Side-chain variants of a minibinder against a GntR family regulator

The target was a GntR family transcriptional regulator from Lachnospiraceae.

Target sequence: MLIEIDYRDKRPLYEQISGKIEELILCGVISADEALPSVRSLAMDLSINPNTIQKAYDALEQRGLCYSVTGRGRFAASADEVLPAKKREILDELDAVVDKAAKIGMTSAELIDRVSKKMTT

Starting binder sequence: SEFWIKVLAFDLALKYQFLPLEEQERHIRKGYREEYASIRGTASKKELRQLKAVFEKALRLIKKFAQ

Co-folded model of the target and the binder:
Amino acid sequence: MLIEIDYRDKRPLYEQISGKIEELILCGVISADEALPSVRSLAMDLSINPNTIQKAYDALEQRGLCYSVTGRGRFAASADEVLPAKKREILDELDAVVDKAAKIGMTSAELIDRVSKKMTT
Amino acid sequence: SEFWIKVLAFDLALKYQFLPLEEQERHIRKGYREEYASIRGTASKKELRQLKAVFEKALRLIKKFAQ
Repeated sequence: MLIEIDYRDKRPLYEQISGKIEELILCGVISADEALPSVRSLAMDLSINPNTIQKAYDALEQRGLCYSVTGRGRFAASADEVLPAKKREILDELDAVVDKAAKIGMTSAELIDRVSKKMTT
Repeated sequence: SEFWIKVLAFDLALKYQFLPLEEQERHIRKGYREEYASIRGTASKKELRQLKAVFEKALRLIKKFAQ
């Protein structure tokens, strides 16, 4: 079964693929040092160009979410080692959103209420 | 493949992630019964085992995430 393409998602396909794999690594579904599927195998499973998978794996490696072993393939990094940096990234994005909201007069109470509702439904 | 079982189980586990754990479990178990009933007449034994594996792993994941 293929990773579903979200037609509302405007990101390039390789970013959608790398983002899904990132989530699996950070949540511990893919374990540290676990072998990722080969480029060929994943490209066949998804019926997409192997170069797109290569691009997704390169993006993951550039961000420290996986590593290559010559002649053996690619392997997941430890979530414990990368999760703190990812959490900081998410908080920085939140700060940017809060700044935009403040510029148009949204209140902290509005933002807190929205966060609470999102995280309880 | 085993990789795809992880992908599908993860997506399923996140579908109800902000509900109370008991409700998440109830929704996932209901989804299994519906999908099984939908495909049982045409699916191979392997496909039915894979379906079960996806839903069992999703149930384990929601409990892991609740910790």

Every structure and binding outcome described here was predicted by computation, and none was measured.

The first variant changed the binder from F to V at position 18, L to F at position 61 and F to W at position 65. With these mutations, contact with the target was expected to weaken. Neither this variant nor the starting design could be placed reliably on the target, so no contacts explained the decline. The starting design remained the current lead.

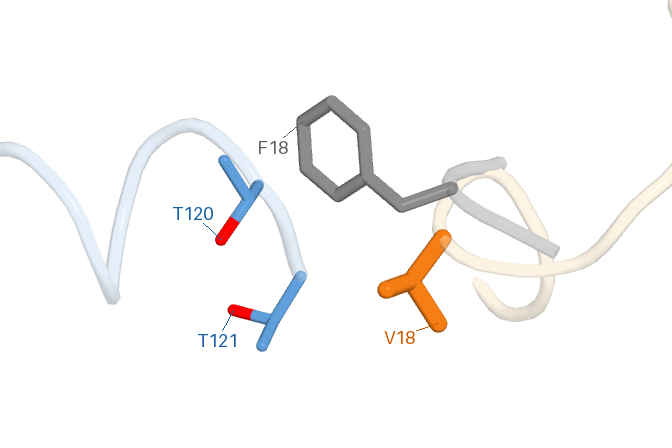
F to V at position 18 near target T120 and T121, with the old binder laid onto the new pose, the old side chain gray, the new one orange and target residues blue. In every panel, a dashed line is a polar contact in that particular model; the description keeps to bonds found in a majority of the models.

The next variant combined W to R at position 4, F to L at position 10 and L to I at position 61. Under these mutations, predicted binding was better, and a definite pose emerged. In the binder's first helix, R4 lay against target L2 and D45, forming a salt bridge with D45 and a hydrogen bond to its backbone, while L10 rested on target E23, L24 and C27. In the third helix, I61 met target loop residues G28 and V29. Charge pairing and a better aliphatic fit may both have helped, but their contributions could not be separated. All three mutations were carried forward.

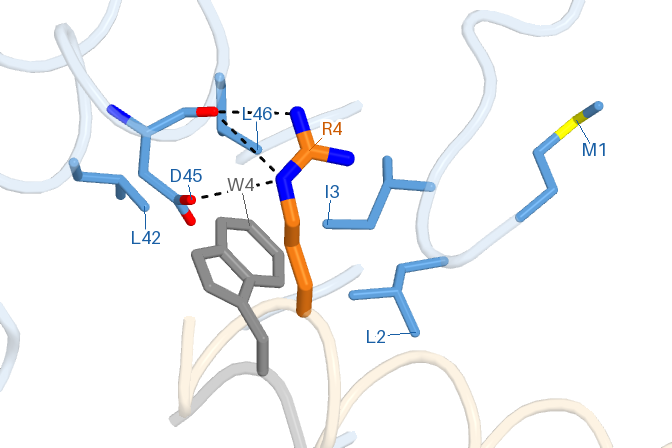
W to R at position 4, among target M1, L2, I3, L42, D45 and L46.

Changing F to K at position 3, I to G at position 5 and I to M at position 61 made the binder far worse at holding the target, according to the prediction. In the current lead, F3 sat among target I3, I21, L24, L42 and L46, binder I5 grazed target L2, and binder I61 covered target G28 and V29. The variant had no dependable pose. A charge in a hydrophobic patch, a helix-loosening glycine or a more flexible side chain against the loop could each have been responsible.

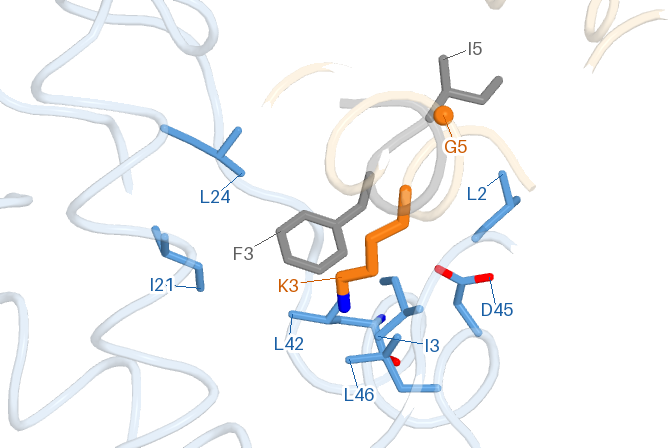
F to K at position 3 and I to G at position 5, laid onto the earlier design's pose near target L2, I21, L24, L42 and L46.

When F to L at position 3, K to A at position 6 and F to R at position 65 were applied, modelled contact with the target weakened greatly, and the binder's placement became uncertain. Binder K6 had lain against target L24 and V29 and formed a salt bridge with E34, a pairing unavailable to alanine. Leucine offered less surface than F3 to the hydrophobic patch, whereas binder F65 had only brushed target C27. The current lead was kept.

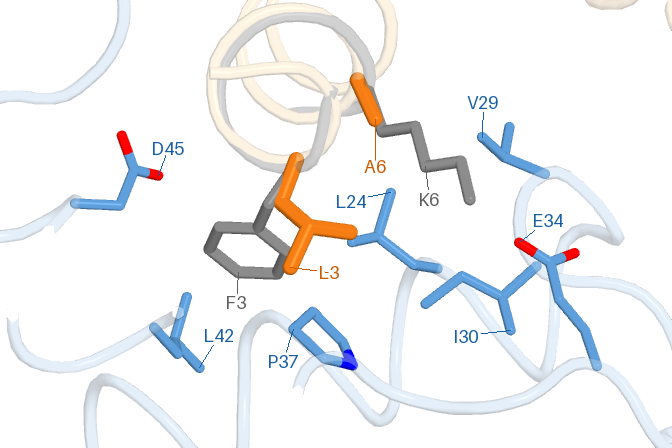
F to L at position 3 and K to A at position 6, laid onto the earlier design's pose near target L24, V29, E34 and L42.

Under F to R at position 65 alone, predicted binding was better, and this variant became the current lead. Both side chains only skimmed target C27. Elsewhere, binder L10 gained contact with target V29, while binder F3 lost target I3 and binder K57 lost its packing and backbone hydrogen bond with target V29. These shifts did not readily explain the gain, though arginine may have suited a rim position better. The result also pointed to position 3, position 6 or both as the source of the preceding loss.

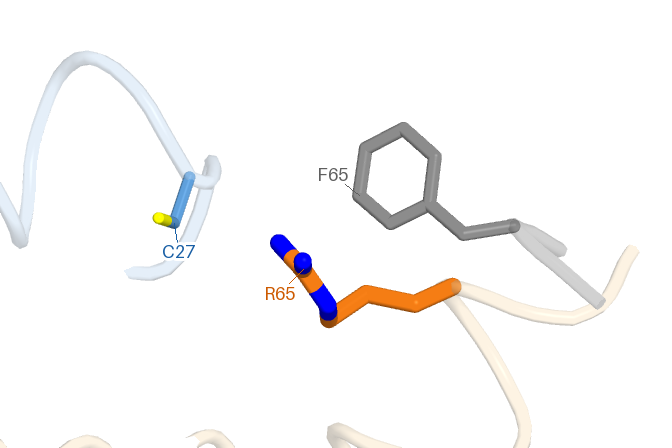
F to R at position 65, beside target C27.

According to the prediction, A to I at position 13 made the binder far better at holding the target. Alanine had made no lasting contact, whereas isoleucine reached target C27, plausibly extending the nonpolar surface next to binder L10. Binder K57 also regained its hold on target V29 and added a hydrogen bond to S31, although binder R4, K6 and L10 lost contact with target L46, L24 and V29, respectively. The mutation joined the current lead.

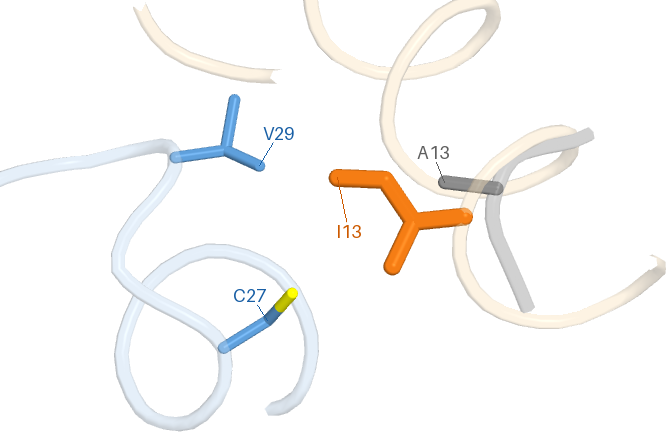
A to I at position 13, beside target C27 and V29.

When R to F at position 4 was applied, contact with the target was expected to stay about as strong. Arginine had touched target I3 and made both a salt bridge and a backbone hydrogen bond with D45. Phenylalanine instead lay against target L2, D45 and L46, and binder L8 reached target M1. Nonpolar packing apparently compensated for the lost polar bonds, and the current lead stood.

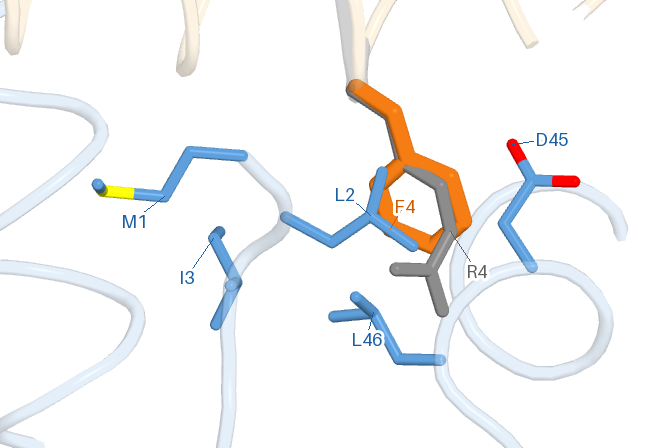
R to F at position 4, among target M1, L2, I3, D45 and L46.

Under L to Q at position 10, D to S at position 11 and R to G at position 65, computed binding was far worse. Binder Q10 still met target L24 and C27 but not E23, and binder I13 lost C27. Binder D11 had formed a salt bridge with target K20, despite lying near the like charge of target E4, whereas neither S11 nor G65 kept a steady contact. A polar amide on a nonpolar surface and the missing salt bridge were plausible causes, though neither was tested alone.

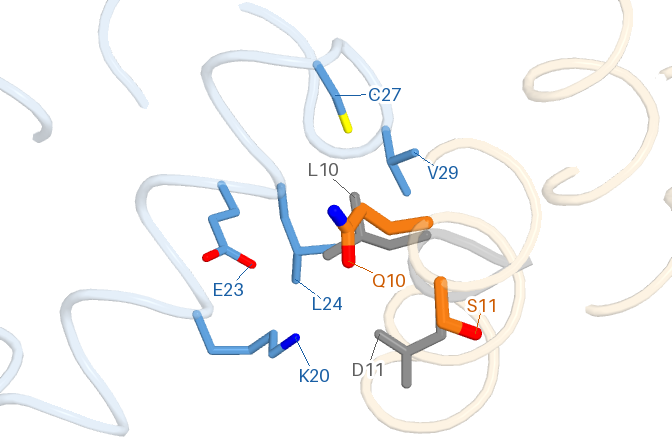
L to Q at position 10 and D to S at position 11, near target K20, E23, L24 and C27.

Another variant carried R to Y at position 4, K to T at position 6 and F to H at position 18. It was predicted to be far worse at holding the target, and its pose was unresolved. In the current lead, R4 and K6 paired with target D45 and E34, and loop residue F18 rested on target M119 and T120. Since position 4 had tolerated an aromatic ring, suspicion fell more on the other two mutations.

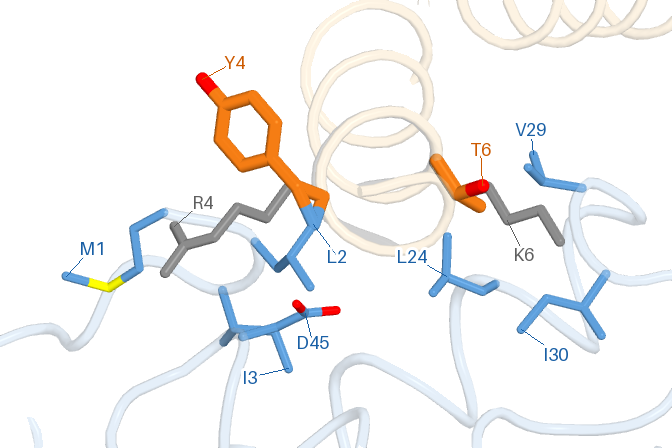
R to Y at position 4 and K to T at position 6, near target L2, I3, L24, V29 and D45.

With F to I at position 3, the modelled strength of contact persisted essentially unchanged. The ring had reached target I21, L24, L42 and L46, while isoleucine touched target L2 and L42. This part of the target seemed able to accept another hydrophobic shape, but the current lead kept F3.

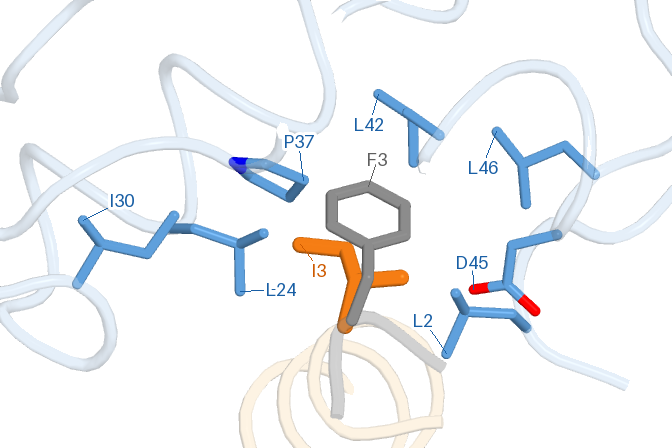
F to I at position 3, among target L2, L24, L42 and L46.

Under R to K at position 4, predicted binding was largely unaffected. Lysine preserved the salt bridge and backbone hydrogen bond with target D45, as suited another long, positive side chain, and leaned on target L2 in place of I3. It was not adopted.

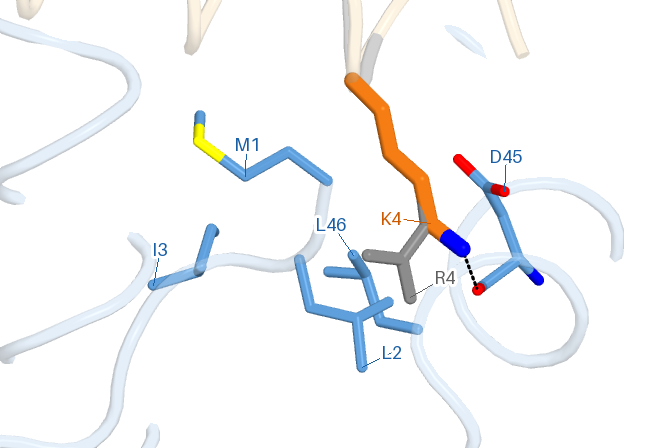
R to K at position 4, near target L2, I3 and D45.

According to the prediction, D to W at position 11, L to H at position 19 and I to S at position 61 made the binder far worse at holding the target, and no trustworthy pose remained. Tryptophan could not replace the salt bridge from binder D11 to target K20, and serine lacked the bulk that binder I61 had laid over target C27, G28 and V29. Either loss seemed a likelier cause than replacing binder L19, which had made no lasting contact, though no mutation was isolated.

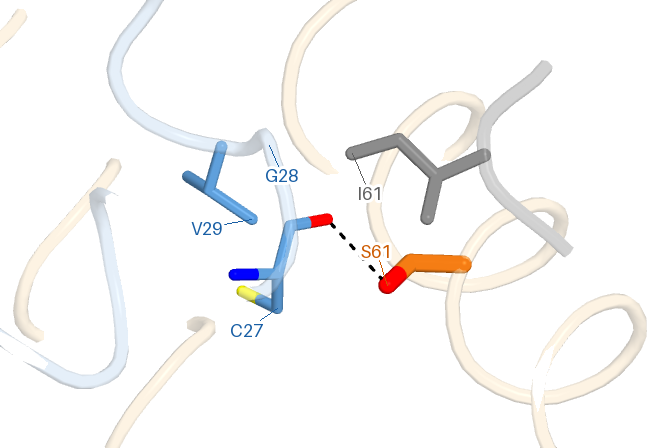
I to S at position 61, beside target C27, G28 and V29.

When L to A at position 19 was applied, contact with the target was expected to remain about as strong. Neither side chain at this loop position engaged the target consistently, which probably explained the indifference. The current lead retained L19.

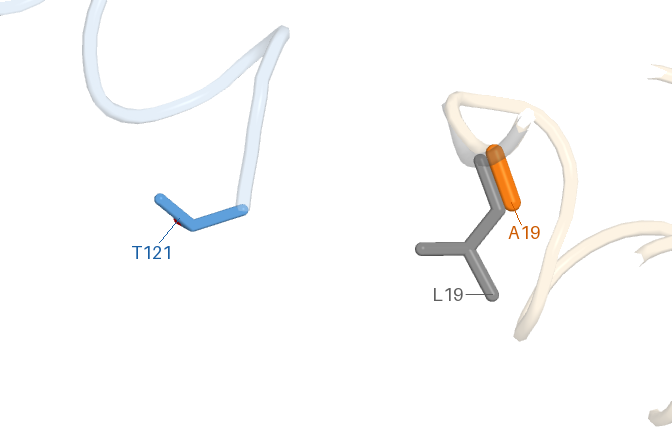
L to A at position 19, with target T121.

Under R to K at position 4, L to V at position 19 and K to R at position 57, computed binding was about the same. Binder K4 kept the polar bonds to target D45 and met M1 and L2 instead of I3, while binder V19 just reached target T121. Binder R57 still lay on target V29 but lacked lysine's hydrogen bonds to the V29 backbone and S31, and its salt bridge with E34. Those bonds were perhaps dispensable, or their loss was offset. The current lead did not change.

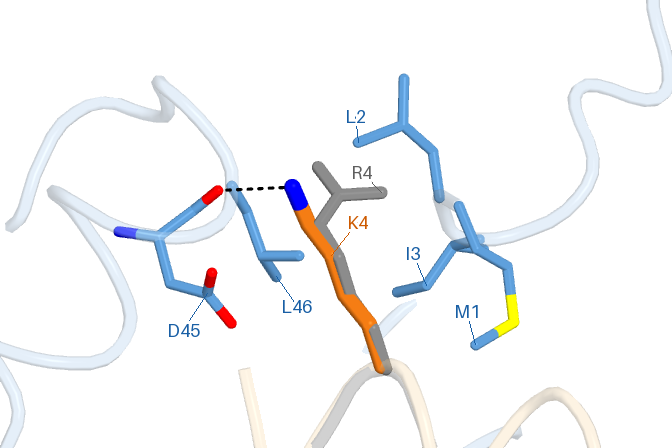
R to K at position 4, among target M1, L2, I3, D45 and L46.

According to the prediction, R to L at position 4 made the binder no better or worse at holding the target. Leucine gave up the bonds to target D45 and settled against M1 and I3, while binder F3 gained target P37. As with phenylalanine, nonpolar contact seemed to stand in for the charge pair. The current lead kept R4.

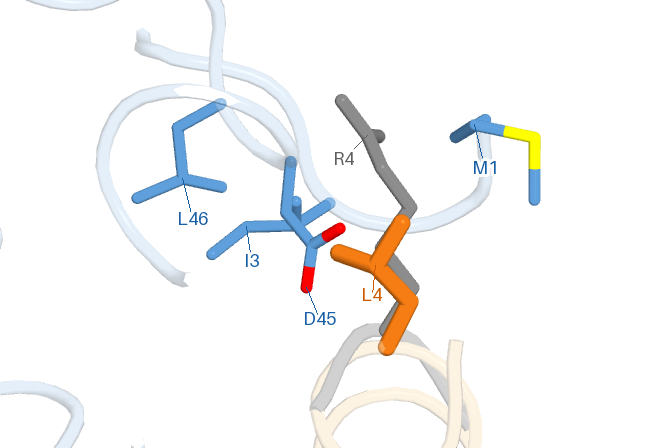
R to L at position 4, near target M1, I3, D45 and L46.

When L to I at position 10, I to M at position 13 and R to Y at position 65 were applied, modelled contact weakened. Binder I10 kept target L24 and C27 but lost E23, binder M13 reached target V29 as well as C27, and binder Y65 formed a hydrogen bond to the C27 backbone. Among other shifts, binder V7 lost target I3, and binder D11 came near the like charge of target E23. Repulsion or a poorer fit may have outweighed the added contacts, but no single mutation could be blamed.

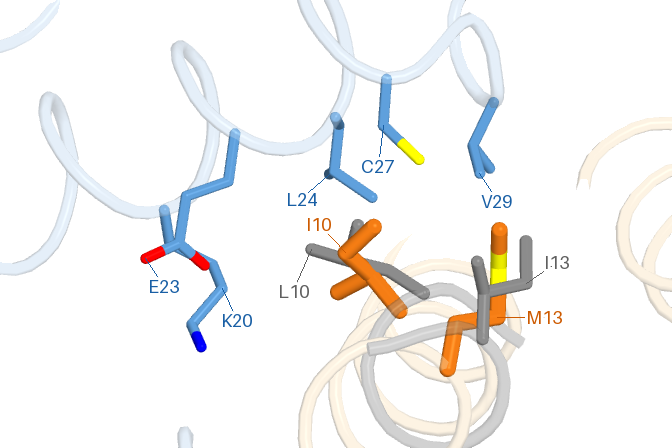
L to I at position 10 and I to M at position 13, near target E23, L24, C27 and V29.

The best design overall carried W to R at position 4, F to L at position 10, A to I at position 13, L to I at position 61 and F to R at position 65. It was predicted to bind far better than the start, with a confidently modelled interface.

Final binder sequence: SEFRIKVLALDLILKYQFLPLEEQERHIRKGYREEYASIRGTASKKELRQLKAVFEKALRIIKKRAQ

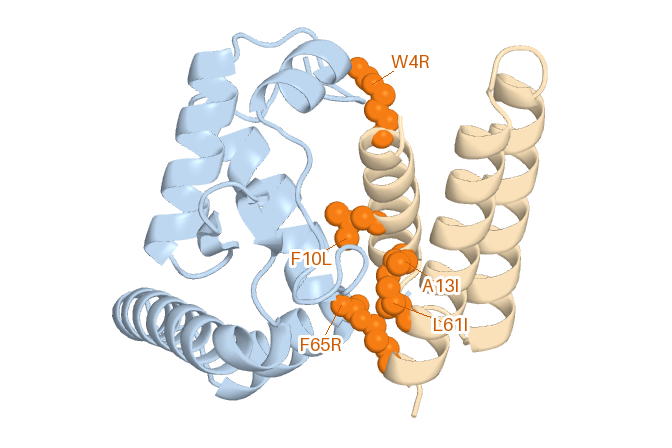
The whole final complex, with the target pale blue, the binder pale orange and the side chains that differ from the start as orange spheres.

The predictions favored a hydrophobic face on the binder's first helix: phenylalanine or isoleucine at position 3 near target L42, valine at 7 against target I3 and K20, leucine at 10 over target L24 and C27, and isoleucine at 13 against C27, the largest gain traced to one mutation. Binder I61 on the target's C27 to V29 stretch and binder F18 on target M119 and T120 extended this surface. Around it, the favored designs paired binder K6 with target E34 and binder D11 with target K20, although neither pair was tested alone. Position 4 accepted either a positive or a sizeable nonpolar side chain, position 19 tolerated smaller ones, and rim position 65 did better with arginine than with phenylalanine. The predictions disfavored combinations that put polar or charged groups at positions 3, 10, 18 or 61, or removed the charges at positions 6 or 11.